Designing a nanobody against a T9SS sorting domain protein

The target is a bacterial T9SS type A sorting domain-containing protein.

Target sequence: MENYNELPRNYALYDNYPNTFNPTTIIHYEIPKISNVTLTIYNMNGQVVERLVNQKQEPGFYSVNWDAGNVSTGVYFYRIEADGFQQVKKMLLIK

Starting nanobody, numbered sequentially along the chain: DVQLQASGGGSVQAGGSLRLSCVASQNIDWIIISGWYRQVPGSQRERVALIIGGEINYAGSVEGRFTISRDNAKNSIYLQMNNLKPEDSAVYYCRADYPLEYWGQGTQVTVSS

The two are predicted to dock like this:
């Protein structure tokens, strides 16, 4: 293992864990350089449910908790945007 | 800024078909949220077909009859509407996020019985 003080080399958005959850899950991502980062939750109608991250962030590995206690069972999407990088993944809330 | 030009609406008899087009003023290769919505006067705009994260999500009332697609070379998003019903009559709006949310001007679809 050679991972001492290593910063990410690439932008990445990872699968949330647990992917099927009630009511909390953790979203992991990484950024390789200082970026203006947004992390947004959408429902199936394309409506914004919550913005979990909306700030300038240093290079690093990030974990963000989402507590979905106030929304309905269903499919949700989380979208990262960081200075031209963007990716969306799906998660399932079962209460 | 980004402009979305919707077209292809018109008047058809029930059972007919129309193909809506939405031409973007900027490259669509990288957008990952796009779709079609519709609105009748006095109602809220509702989802018809949405592409988000590589998945396509149709409203239940149109599933099996409508198909959304993209042609990135033509900067275009399409909605093929088959077996049209009077209840499909509405103004149809395209949407694309750059990452700000942009909307087309709308194209009227009128389906007569």
């Amino acid at each position: 293992m050679e991972n001492y003080n290593e910063l990410p080399r690439n932008y990445a958005l990872y699968d949330n864990y647990p992917n099927t959850f009630n009511p909390t899950t953790i979203i992991h991502y990484e950024i390789p350089k200082i970026s203006n980062v947004t992390l947004t939750i959408y429902n199936m109608n394309g409506q914004v449910v919550e913005r979990l991250v909306n700030q300038k962030q240093e290079p690093g590995f990030y974990s963000v908790n989402w507590d979905a206690g106030n929304v309905s069972t269903g499919v949700y999407f989380y979208r990262i945007e960081a200075d031209g990088f963007q990716q969306v993944k799906k998660m399932l809330l079962i209460k | 800024d980004v402009q979305l030009q919707a077209s292809g609406g018109g008047s058809v008899q029930a059972g007919g078909s129309l193909r809506l087009s939405c031409v973007a003023s900027q490259n669509i290769d990288w957008i990952i949220i796009s779709g079609w919505y519709r609105q009748v006067p006095g109602s809220q705009r509702e989802r018809v077909a949405l592409i988000i994260g590589g998945e396509i999500n149709y409203a239940g009332s149109v599933e099996g009859r409508f198909t959304i697609s993209r042609d990135n070379a033509k900067n275009s998003i399409y909605l093929q509407m088959n077996n049209l019903k009077p209840e499909d009559s509405a103004v149809y709006y395209c949407r694309a996020d750059y990452p700000l949310e942009y909307w087309g001007q709308g194209t009227q679809v009128t389906v007569s019985s």

All structures and outcomes here are computed rather than measured, so real binding may differ.

What happens with I31L+I32W in the binder's CDR1 loop? I31 has no steady contact, while I32 rests against the target's Q86, Q87 and V88. The candidate is a poorer predicted binder than the start, which remains the running best. W32 lies on the target's Y42 and R79 instead, and the binder's I33 and I52 lose their contacts with R79 and Y42, respectively. The bulky ring may be displacing its neighbours.

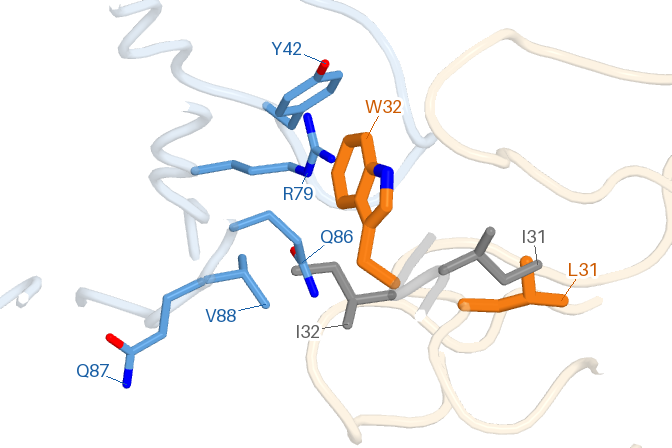
I31L+I32W near the target's Y42, R79 and Q86 to V88, with old side chains gray, new ones orange and target residues blue. The close-ups each come from a single predicted structure, whose polar contacts are dashed; the text goes by what most predictions agree on, which may be fewer bonds.

How does I33E fare in CDR1, where the isoleucine lies against the target's Y42 and R79? It brings a large predicted loss, with no reliable binding arrangement. Although glutamate could in principle pair with R79, this spot probably needs a nonpolar surface against the tyrosine.

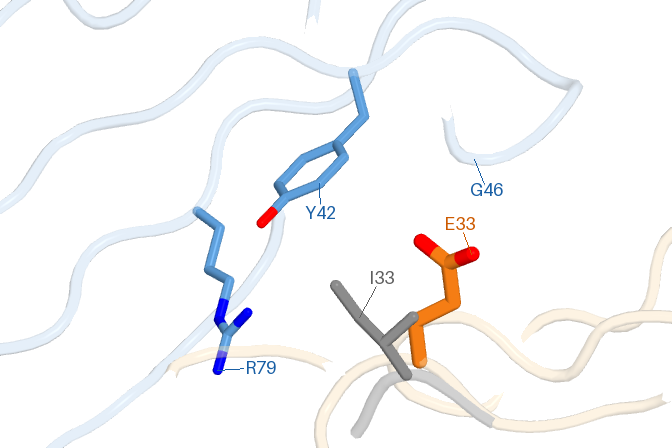
I33E, overlaid on the earlier pose, near the target's Y42, G46 and R79.

What about W30I+D97M? The binder's W30 makes a backbone hydrogen bond to the target's Q86, and D97, in CDR3, forms a salt bridge with the target's R79. This is a far poorer predicted binder, and its placement is uncertain. Methionine cannot make the salt bridge, though either change could be responsible.

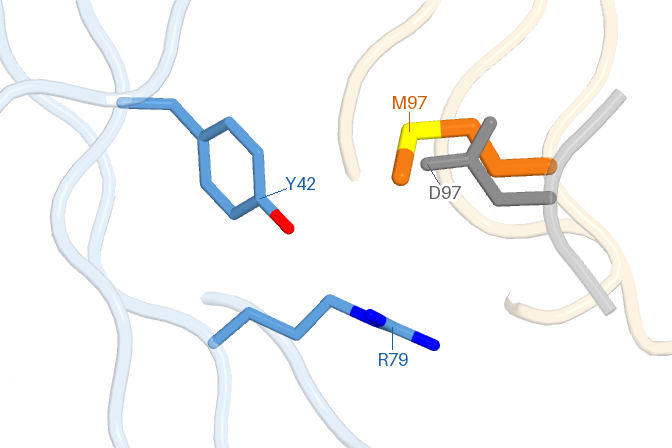
D97M beside the target's Y42 and R79.

What comes of I32V+E55Y? I32 touches the target's Q86 to V88, and E55, in CDR2, lies against the target's K90 in a salt bridge. The pair gives a predicted gain and becomes the running best. Y55 spreads over the target's F77, V88, K89 and K90, while V32 meets R79, Q86 and V88. The binder's N57 gains a hydrogen bond to the backbone of the target's M44, and I33 leaves R79. Broad aromatic packing plausibly outweighs the lost charge pair, but the valine may contribute too.

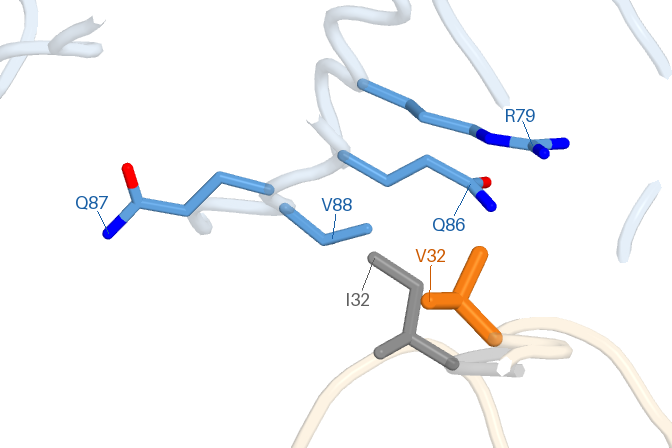
I32V among the target's R79, Q86, Q87 and V88.

What does G53D do in CDR2, where the glycine only grazes the target's V88? The predicted loss is large, and no dependable pose emerges. There may be no room for a side chain, or the loop may need a backbone shape that glycine adopts most easily.

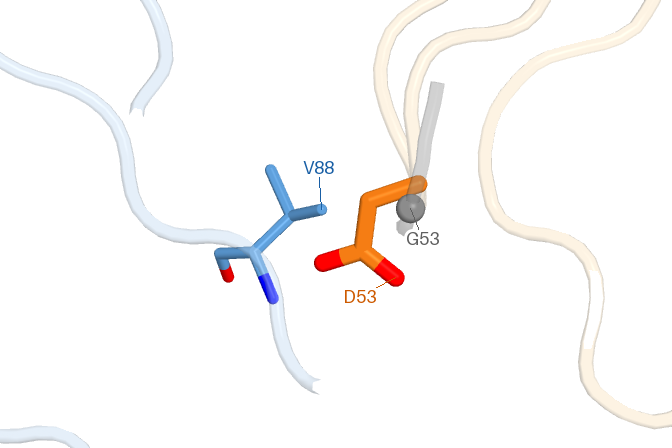
G53D next to the target's V88.

How does the binder respond to V32H+I52F+N57I+R95T? V32 touches the target's R79, Q86 and V88, and I52 its Y42 and F77. N57 lies on M44 and F77, bonding to the M44 backbone, while R95, in CDR3, hydrogen bonds to the backbone of the target's G46. The candidate is a much poorer predicted binder, with no convincing fit. Crowding by the new rings and the loss of the arginine's bond are both possible causes.

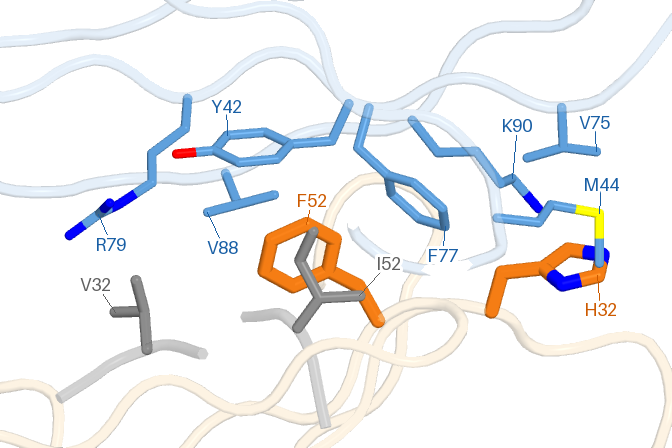
I52F and V32H near the target's Y42, F77, R79 and V88.

And R95N alone, at the residue that bonds to the target's G46 backbone? A large predicted loss follows, leaving the pose uncertain. Asparagine can also donate hydrogen bonds, but it probably lacks the reach to replace arginine.

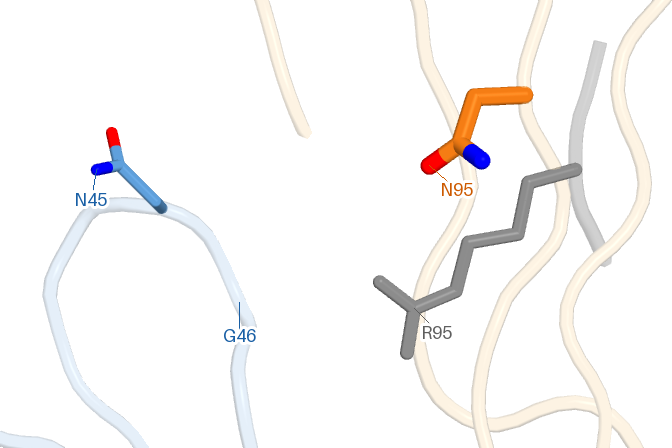
R95N by the target's N45 and G46.

Where does I52V+G53L lead? I52 sits on the target's Y42 and F77, and G53 brushes its V88. The result is a far poorer predicted binder that finds no clear position. Valine may cover the aromatic rings less fully, and leucine may intrude where only glycine fits.

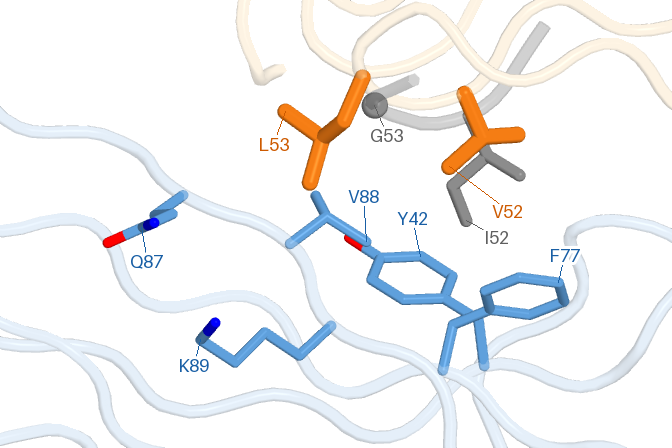
I52V+G53L, overlaid on the earlier pose, near the target's Y42, F77 and V88.

What is the effect of L50M+I52L+Y55S+R95L? L50, in CDR2, skims the target's M44 to G46, and I52 covers its Y42 and F77. Y55 spans the target's F77 and V88 to K90, and R95 bonds to its G46. The predicted loss is large, and the complex cannot be modelled reliably. Giving up both the tyrosine ring and the arginine's bond could explain this, though no change is isolated.

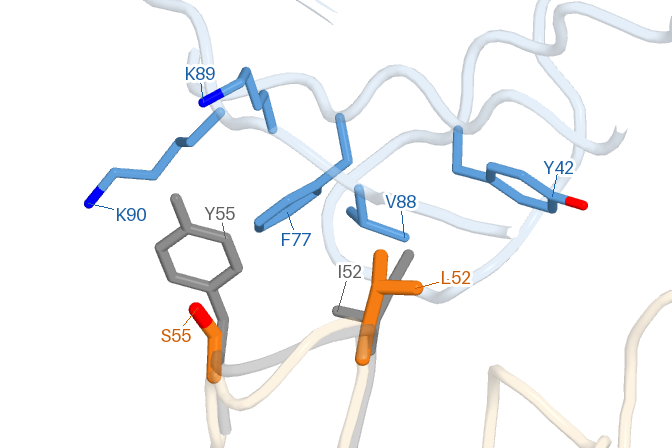
Y55S and I52L, overlaid on the earlier pose, near the target's Y42, F77 and K90.

How about L50E+I52L+G53Q+N57D, all in CDR2? L50 and G53 lightly touch the target's M44 to G46 and V88, respectively, while I52 and N57 share its Y42, F77 and M44. This is a much poorer predicted binder, without a trustworthy pose. Two acids beside a largely nonpolar patch may be costly to bury, and position 53 again acquires a side chain.

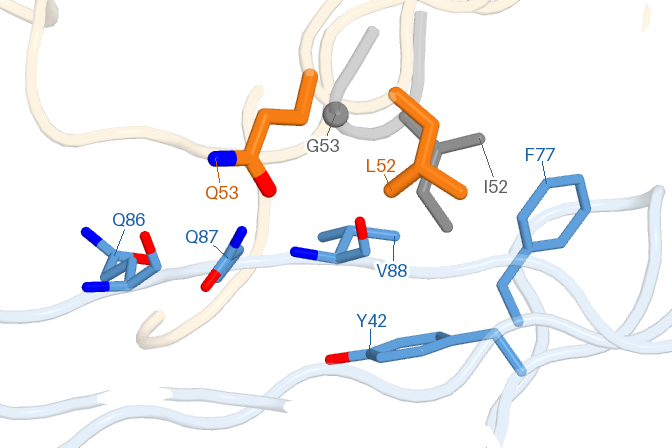
I52L and G53Q, overlaid on the earlier pose, near the target's Y42, F77 and V88.

What follows from Y55P+R95M, replacing the ring on the target's F77 and V88 to K90 and the arginine bonded to its G46? A large predicted loss results, with the placement unresolved. Proline offers less surface and constrains the loop, and methionine cannot supply the arginine's hydrogen bond, so both may hurt.

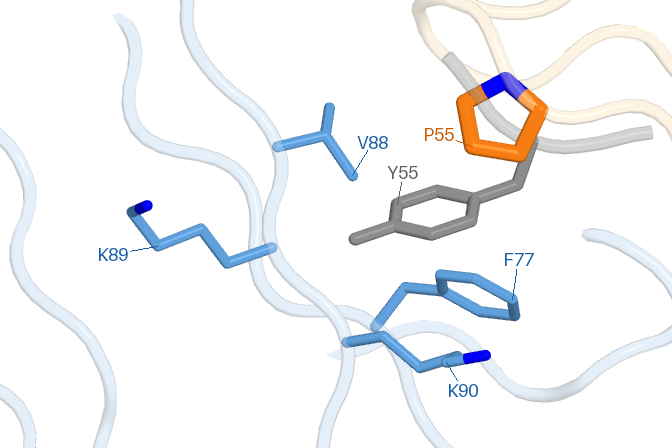
Y55P, overlaid on the earlier pose, near the target's F77 and V88 to K90.

What does N57L do? The asparagine touches the target's M44 and F77 and hydrogen bonds to the M44 backbone. The candidate is a better predicted binder and takes over as the running best. L57 touches the same two residues without that bond, and the binder's framework residue R47 loses a hydrogen bond to the target's N45. A nonpolar side chain apparently suits the methionine and phenylalanine well enough to offset both.

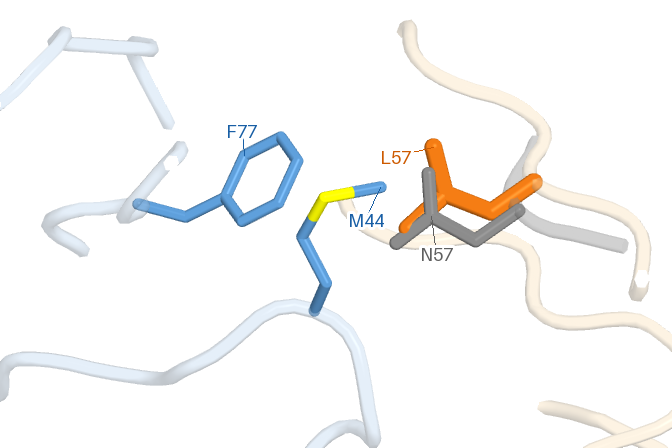
N57L against the target's M44 and F77.

How does V32I+D97E+P99R+L100G turn out? V32 touches the target's R79, Q86 and V88. In CDR3, P99 rests on the target's E81, while L100 and, by now, D97 have no steady contact. Together they yield a predicted gain and are carried forward. R99 forms a salt bridge with E81, E97 lies on the target's Y42, I32 touches only Q86, and G100 stays free. The binder's unchanged Y98 now hydrogen bonds to E81 and lies against E81 and Q86. CDR3 seems to settle into a better fit, though no single change can be credited.

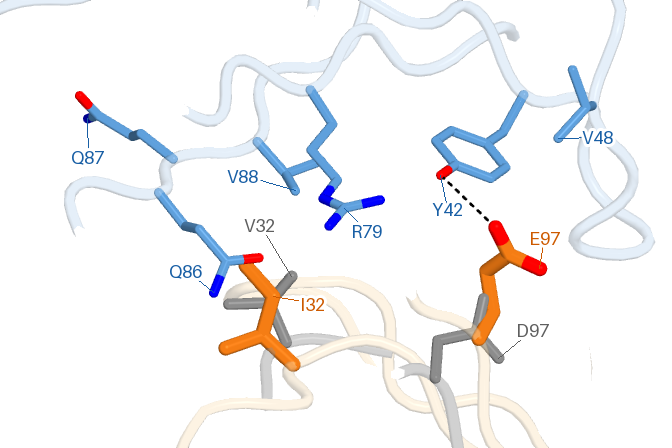
V32I and D97E near the target's Y42, R79 and Q86.

What happens with L50D+G53D, at residues that only skim the target's M44 to G46 and V88? The candidate is a far poorer predicted binder, and no reliable complex appears. G53D had this effect alone earlier, so it may be explanation enough.

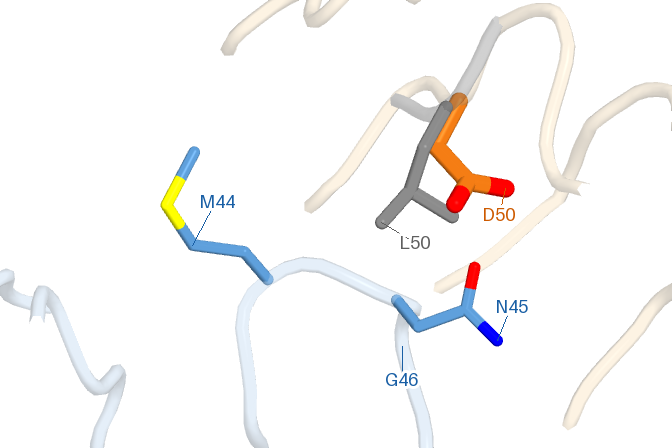
L50D, overlaid on the earlier pose, by the target's M44, N45 and G46.

What of I32V+I52L+G53R+Y55F? I32 touches the target's Q86, I52 its Y42 and F77, and G53 just reaches its V88. Y55 covers the target's F77 and V88 to K90, and now also hydrogen bonds to the K90 backbone. The predicted loss is large, with the pose in doubt. Arginine at 53 is a likely suspect, although removing the tyrosine's hydroxyl or reshaping residue 52 could also matter.

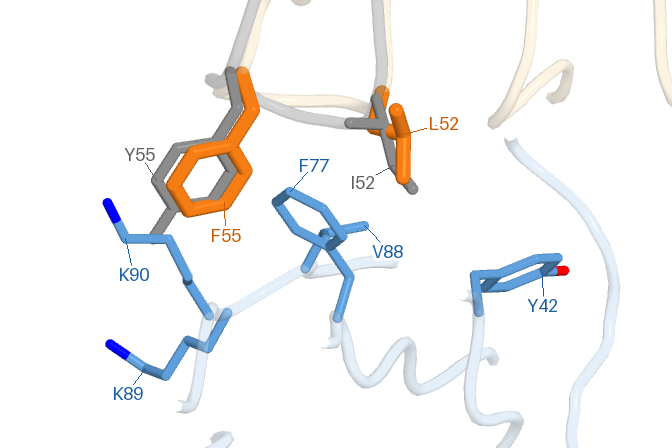
Y55F and I52L near the target's Y42, F77, V88 and K90.

How does W30R compare, at the residue whose backbone bonds to the target's Q86? Predicted binding is about the same, so the running best keeps W30. R30 preserves that bond, which needs no particular side chain, and adds one to the backbone of the target's G84. The binder's I52 reaches the target's V88 and E97 pairs with R79, but Y98 loses its hydrogen bond to E81. These shifts may cancel out.

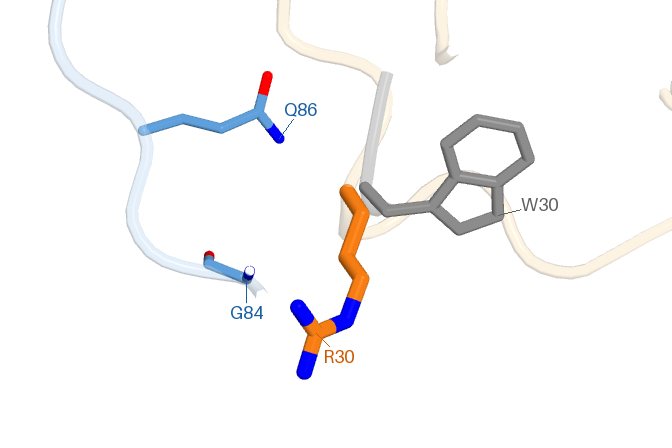
W30R near the target's G84 and Q86.

What comes of S34V+G54E, in CDR1 and CDR2, where neither residue steadily touches the target? This is a better predicted binder and becomes the running best. The new residues make no steady contact either, though the binder's I52 extends to the target's V88. The contacts do little to explain the gain, which may come from loop shape.

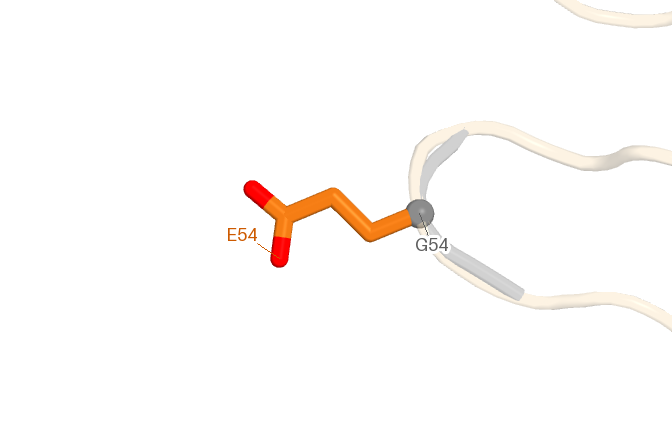
G54E, with no target residue close enough to draw.

And L50Q+R95F, where L50 grazes the target's M44 to G46 and R95 bonds to the G46 backbone? The pair brings a large predicted loss. Q50 keeps the same light touch and the binder's E97 gains a salt bridge with the target's R79, but F95 has no steady contact. The missing bond to G46 is the likelier cause, in keeping with R95N.

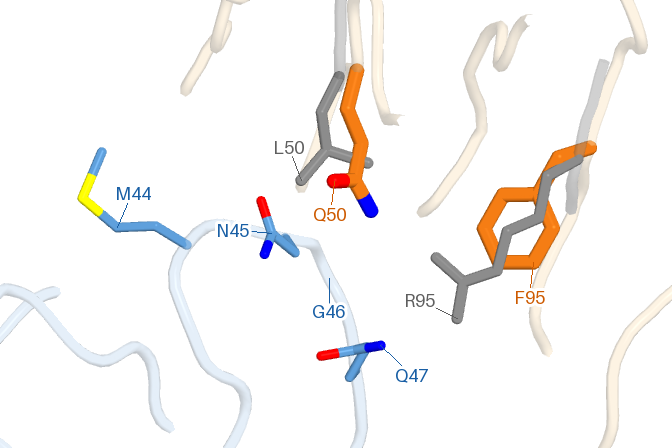
L50Q+R95F by the target's M44 to Q47.

What does L57I do, with the leucine resting on the target's M44 and F77? Predicted binding is essentially unchanged, and L57 stays. I57 meets the same residues, and the binder's L50 sits more firmly on the target's G46. This patch seems to accept either nonpolar shape.

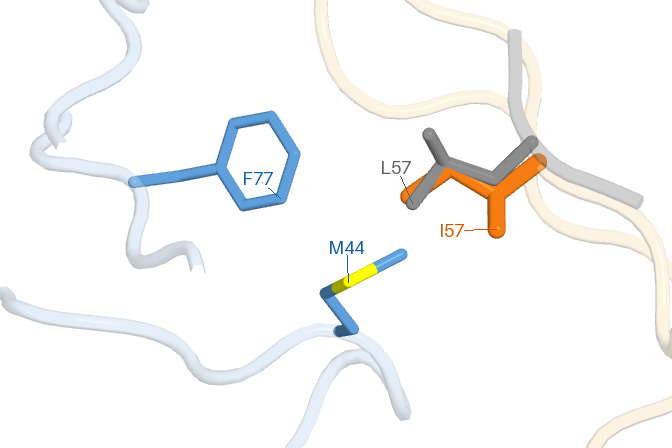
L57I against the target's M44 and F77.

The best design overall carries S34V+G54E+E55Y+N57L+D97E+P99R+L100G, with position 32 back at isoleucine. It is a far better predicted binder than the start, with a confidently modelled interface.

Final sequence: DVQLQASGGGSVQAGGSLRLSCVASQNIDWIIIVGWYRQVPGSQRERVALIIGEYILYAGSVEGRFTISRDNAKNSIYLQMNNLKPEDSAVYYCRAEYRGEYWGQGTQVTVSS

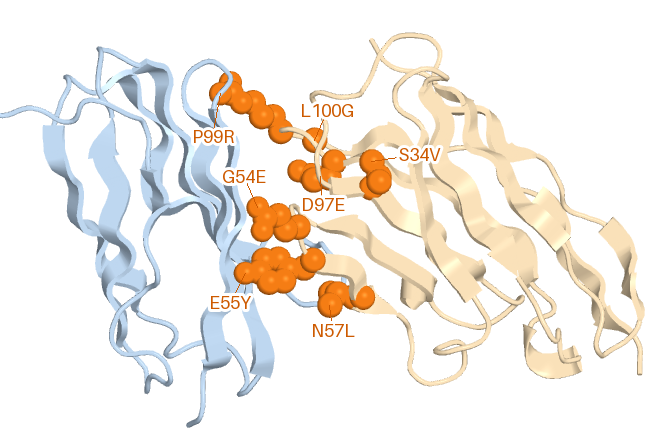
The final complex, with the target pale blue, the binder pale orange and side chains that differ from the start as orange spheres.

The predictions favor nonpolar cover over the target's Y42, M44, F77 and V88: isoleucine at binder positions 33 and 52, leucine or isoleucine at 57, and tyrosine at 55, reaching to the target's K90. They favor hydrogen bonds to the backbone of the target's M44 to G46 loop, supplied by the binder's R47, Y37 and R95, and a CDR3 that meets the target's E81 with Y98 and R99. Binder position 30 bonds through its backbone and accepts tryptophan or arginine.

The predictions argue against an acid at binder position 33, replacing R95 or adding a side chain at G53, each of which has a large predicted loss from a single change behind it. Tryptophan at 32 and substitutes for I52 also look unfavorable, but they appear only alongside other changes, so that evidence is weaker.